The target is a GYD family protein from Devosia.

Target sequence: MSKYIMLLNWTDQGIKTIKDSAGRYDAAKASAKQAGITFEAVYMTFGQYDQLIVADAPSDEAIATFILRASALGNVRGTTLKAFDESQYRKITAAV

Starting nanobody, numbered sequentially along the chain: EVQLVESGGGLVQAGGSLRLSCVASGIIDSLDRMAWYRQPPGNERDWVATISYSGIFYADSVKGRFTVSRDNAKNTLYLQMNSLEPEDTATYYCWDYGEDIWGQGTLVTVSS

All structures and binding outcomes here are predictions from modeled complexes, not measurements.

Round 1. With S52Q and Y53W in CDR2, the binder is predicted to grip the target far worse than the starting design. Originally, Ser52 rests against target Asp20, while Tyr53 lies against target Lys19 and makes a backbone hydrogen bond to Asp20. The variant has no reliable pose. Both replacements are larger, so crowding is a possible cause.

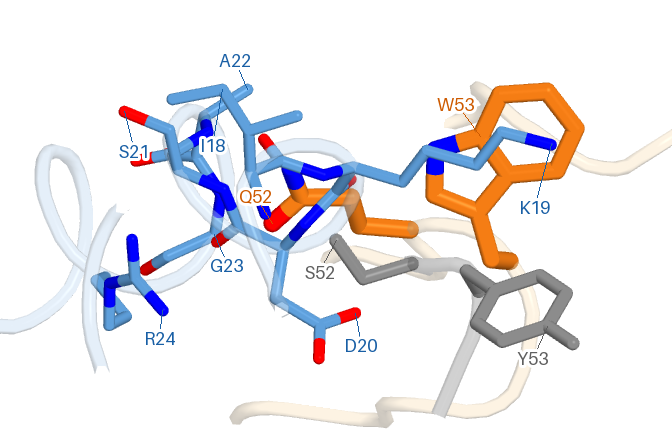
S52Q and Y53W on the earlier pose near target Lys19 and Asp20, with old side chains gray, new ones orange and target residues blue. The close-ups each come from a single predicted structure, whose polar contacts are dashed; the text goes by what most predictions agree on, which may be fewer bonds.

Round 2. The binder bearing T50I and Y53D is expected to engage the target much less tightly than the starting design. In CDR2, Thr50 touches target Gly23 and hydrogen-bonds to target Asp26, a bond isoleucine cannot make. Aspartate at 53 replaces a ring with a negative charge near target Asp20. Either could explain why no clear placement emerges.

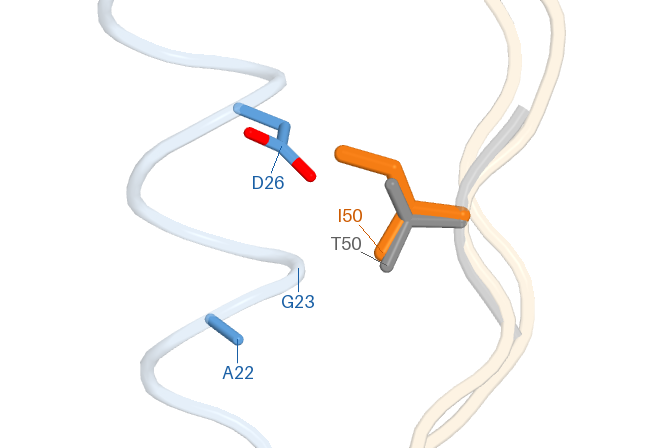
T50I on the earlier pose, beside target Gly23 and Asp26.

Round 3. Swap in T50R and F57N, and the modeled binder ends up far weaker. Binder Phe57, also in CDR2, originally covers target Gly23 and Arg24. Arginine at 50 could in principle pair with target Asp26, but may be too long for threonine's space. With the pose uncertain, neither mutation can be singled out.

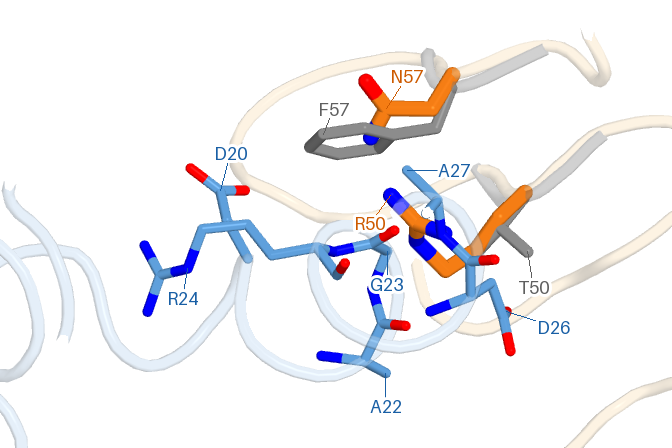
T50R and F57N on the earlier pose, near target Gly23, Arg24 and Asp26.

Round 4. With S52R and Y53F, the predicted grip is much worse, and no dependable complex forms. Phenylalanine keeps the ring that meets target Lys19, losing only a hydroxyl. Arginine is the more drastic change, and its bulk may outweigh any attraction to target Asp20.

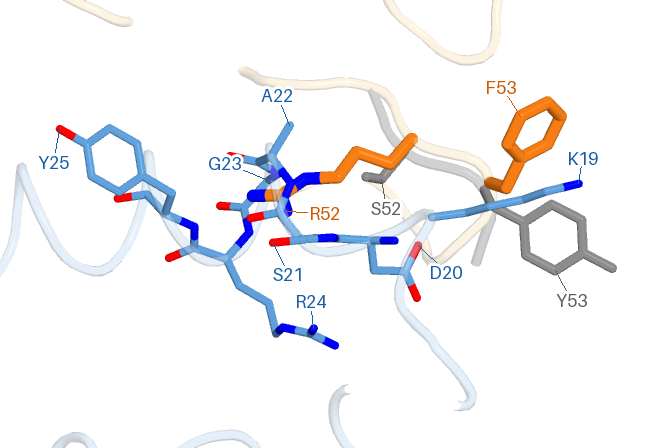
S52R and Y53F on the earlier pose, near target Lys19 and Asp20.

Round 5. The binder bearing T50V and F57M is predicted to engage far less tightly than the starting design. Valine mimics threonine's shape but cannot hydrogen-bond to target Asp26, and methionine replaces the ring over target Gly23 and Arg24 with a flexible chain. The pose is unresolved, but the missing hydroxyl is a reasonable suspect.

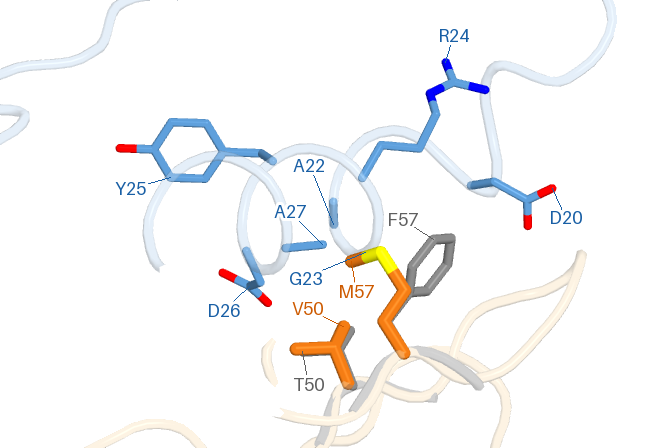
T50V and F57M on the earlier pose, near target Gly23, Arg24 and Asp26.

Round 6. Swap in S54G and G55S, both in CDR2, and expected binding becomes much weaker. Binder Ser54 hydrogen-bonds to target Asp20 through both backbone and side chain, while Gly55 only grazes it. The variant has no trustworthy pose, suggesting that a hydroxyl moved along the loop cannot do the same job.

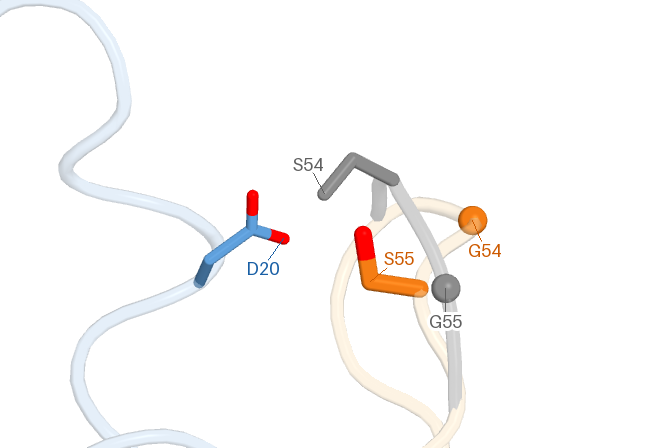
S54G and G55S on the earlier pose, beside target Asp20.

Round 7. With S52L and S54G, the binder's computed grip is far worse. Both original serines contact target Asp20. The mutations put a greasy side chain beside that carboxylate and remove a hydrogen-bond donor, which may be why the model cannot settle on a placement.

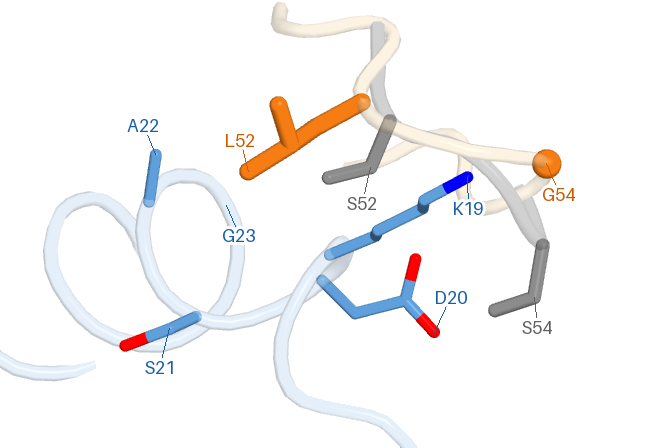
S52L and S54G on the earlier pose, near target Asp20.

Round 8. The binder bearing S54N and F57H is expected to hold the target much less tightly than the starting design. Asparagine can donate hydrogen bonds, though perhaps not from where Ser54 reaches target Asp20. Histidine offers a smaller, more polar ring to target Gly23 and Arg24. No firm pose is available to show what goes wrong.

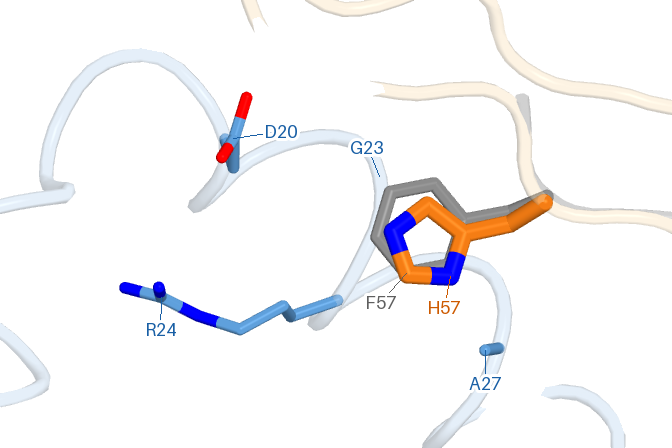
F57H with target Asp20, Gly23, Arg24 and Ala27.

Round 9. Swap in T50H and Y53G, and the binder is predicted to be far weaker, with no convincing pose. Histidine may fit poorly where Thr50 bonds to target Asp26. Glycine removes the ring beside target Lys19 and probably loosens the loop.

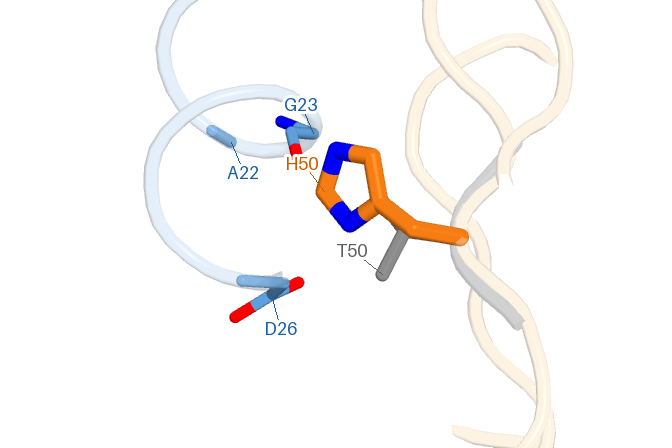
T50H on the earlier pose, near target Gly23 and Asp26.

Round 10. With G55N and F57Y, the binder is predicted to grip the target better than the starting design. Where Gly55 hardly reached target Asp20, Asn55 presses against it and forms a hydrogen bond. Tyr57 keeps the contacts with target Gly23 and Arg24, adds Ala27, and both touches and hydrogen-bonds to Asp20.

Elsewhere, binder Asp46 gains a salt bridge with target Lys33, and binder Ser52 bonds to the Gly23 backbone, while Tyr53 and Ser54 lose their bonds to Asp20. The new donors seem to take over that carboxylate. Both mutations carry forward into the best design so far.

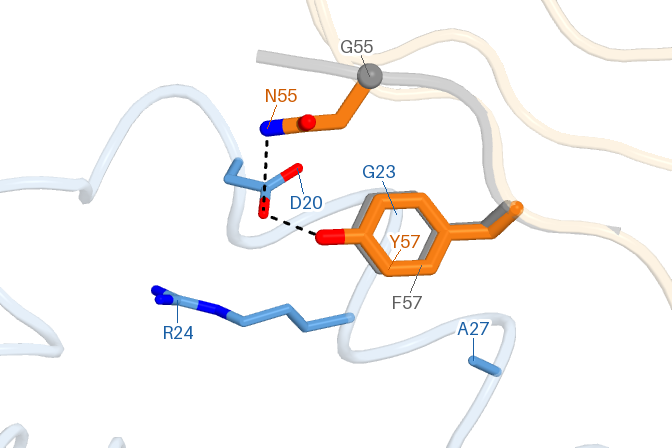
G55N and F57Y with target Asp20, Gly23, Arg24 and Ala27.

Round 11. The binder bearing N55Q and Y57N is expected to engage the target more tightly than the best design so far. Both positions give up their hydrogen bonds to target Asp20. Gln55 still leans on it, while the smaller Asn57 touches only target Gly23 and Ala27.

In exchange, binder Ser52 switches its hydrogen bond from Gly23 to Asp20, and Tyr53 and Ser54 regain their backbone bonds to Asp20. The salt bridge to Lys33 disappears. The gain may come from the loop closing around the carboxylate again. Both mutations are kept, and since Asn57 also appeared in round 3, its value evidently depends on its neighbors.

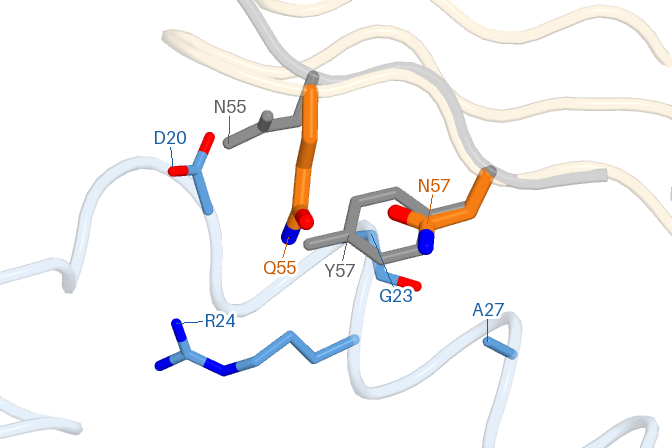
N55Q and Y57N with target Asp20, Gly23, Arg24 and Ala27.

Round 12. Swap in S52I and S54G, and modeled binding falls far below that of the best design so far. Both serines now hydrogen-bond to target Asp20, which neither new side chain can do. Losing these hydroxyls plausibly explains the lack of a reliable pose.

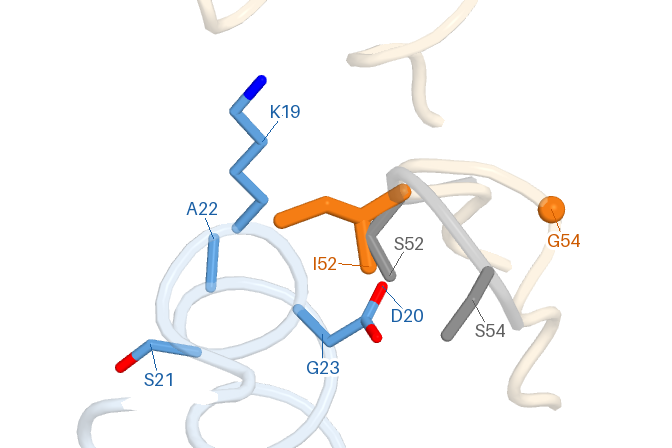
S52I and S54G on the earlier pose, near target Asp20.

Round 13. With T50N and S52T, the predicted grip is much worse. Binder Thr52 preserves the hydrogen bond to target Asp20 and also touches Gly23. Asn50, however, bonds to the Gly23 backbone in place of target Asp26.

Binder Trp47 loses contact with Asp26, Gln55 with Asp20, and Asn57 with Gly23. The Lys33 salt bridge returns and binder Tyr97 reaches Gly23, but these do not compensate. Letting go of Asp26 may be the main cost, though threonine's extra methyl could contribute.

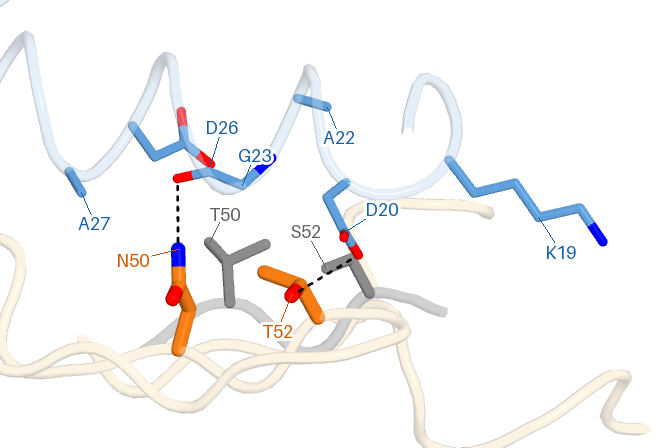
T50N and S52T with target Asp20, Gly23 and Asp26.

Round 14. The binder bearing S54N and Y97F is computed to engage far less tightly than the best design so far. Tyr97, in CDR3, rests on target Ala22, a contact phenylalanine could presumably keep. That casts suspicion on replacing the Ser54 hydroxyl at target Asp20, although the pose is too uncertain to confirm it.

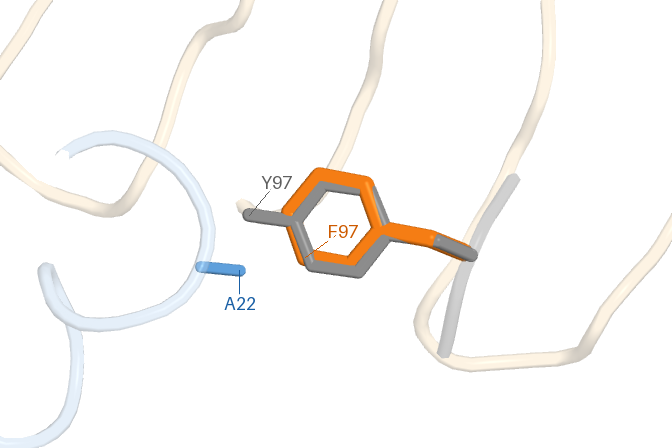
Y97F on the earlier pose, beside target Ala22.

Round 15. Swap in S52D and N57D, and the binder is expected to be much weaker. Ser52 donates a hydrogen bond to target Asp20, and Asn57 sits over target Gly23 and Ala27. Adding negative charges near target Asp20 and Asp26 probably causes repulsion, and no clear placement is found.

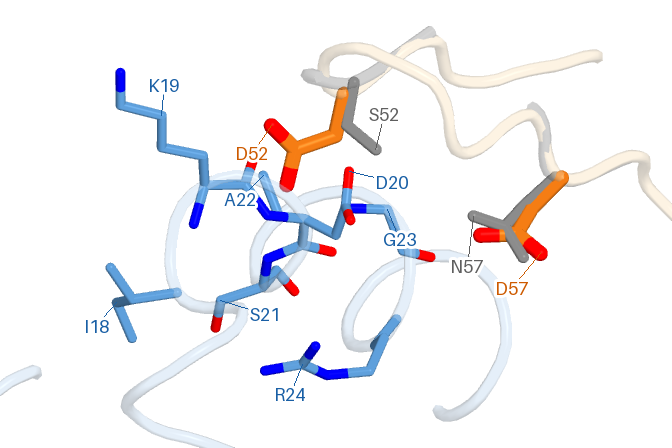
S52D and N57D on the earlier pose, near target Asp20 and Gly23.

Round 16. With S54A and N57Y, the modeled grip is far worse than that of the best design so far. Ala54 merely brushes target Asp20, losing serine's hydrogen bonds, and Tyr57 covers target Gly23 and Arg24 in place of Gly23 and Ala27. Binder Ser52 turns to the Gly23 backbone, and Tyr53 also releases Asp20.

A similar shift accompanies the improvement in round 10, but there Asn55 and Tyr57 bond to Asp20. Here nothing takes over, which likely explains the difference.

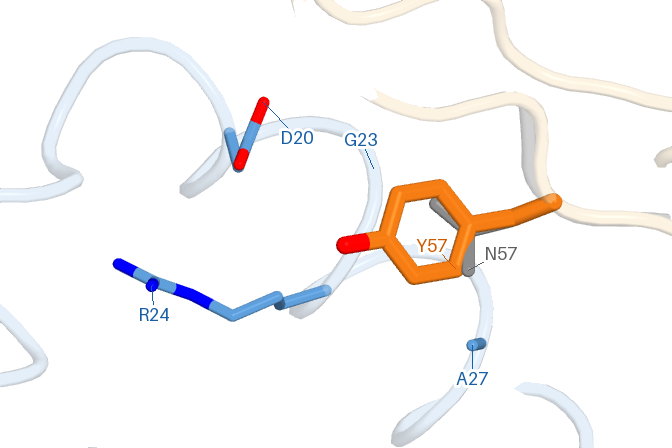
N57Y with target Asp20, Gly23, Arg24 and Ala27.

Round 17. The binder bearing S54R and Y97E is predicted to engage much less tightly than the best design so far, and has no dependable pose. Arginine complements target Asp20 in charge but may be unable to copy serine's close hydrogen bonding. Glutamate replaces the ring on target Ala22 with a charge poorly suited to a methyl group.

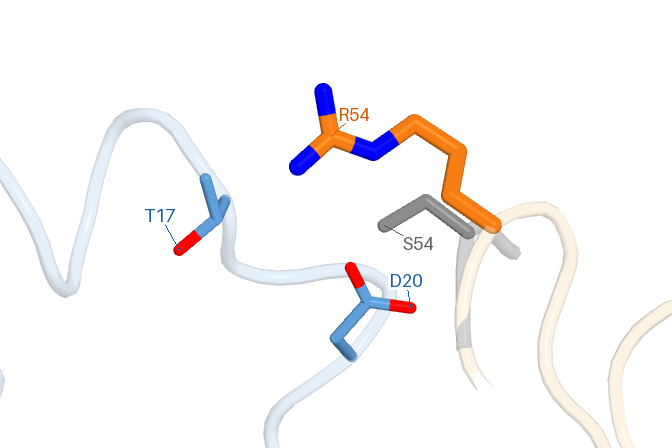
S54R on the earlier pose, near target Thr17 and Asp20.

The best design overall comes from round 11 and differs from the start by G55Q and F57N. It is predicted to bind far better than the starting nanobody, with moderate confidence in the modeled interface.

Final sequence: EVQLVESGGGLVQAGGSLRLSCVASGIIDSLDRMAWYRQPPGNERDWVATISYSQINYADSVKGRFTVSRDNAKNTLYLQMNSLEPEDTATYYCWDYGEDIWGQGTLVTVSS

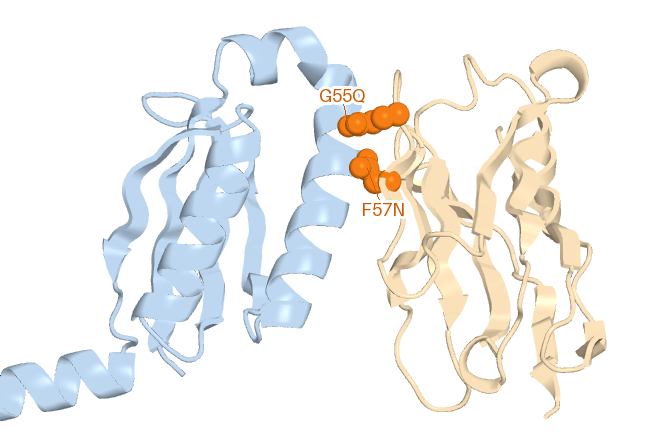
The final complex, with the target pale blue, the binder pale orange and the changed side chains as orange spheres.

The predictions favor a binder that supplies hydrogen-bond donors to Asp20 and Asp26 on the target's helical surface. Small hydroxyl side chains suit this job: binder Ser52 and Ser54, helped by the backbone at 53 and 54, hold Asp20, while Thr50 holds Asp26. Neutral polar residues are favored at binder positions 55 and 57, with Gln55 against Asp20 and Asn57 over Gly23 and Ala27.

Around this center, binder Tyr53 meets target Lys19, Tyr97 meets Ala22, and framework Trp47 covers Asp26, Ala27 and Ala30. Framework Asp60 hydrogen-bonds to target Gln34. Neither framework position is varied here.

The predictions argue against bulky or hydrophobic replacements at binder positions 50 and 52, replacing Ser54, adding acidic groups near the target's aspartates, and relying on arginine for its charge alone. Because every round changes a pair of residues, these preferences are inferred from combinations. Above all, the models favor keeping Asp20 and Asp26 hydrogen-bonded at the same time.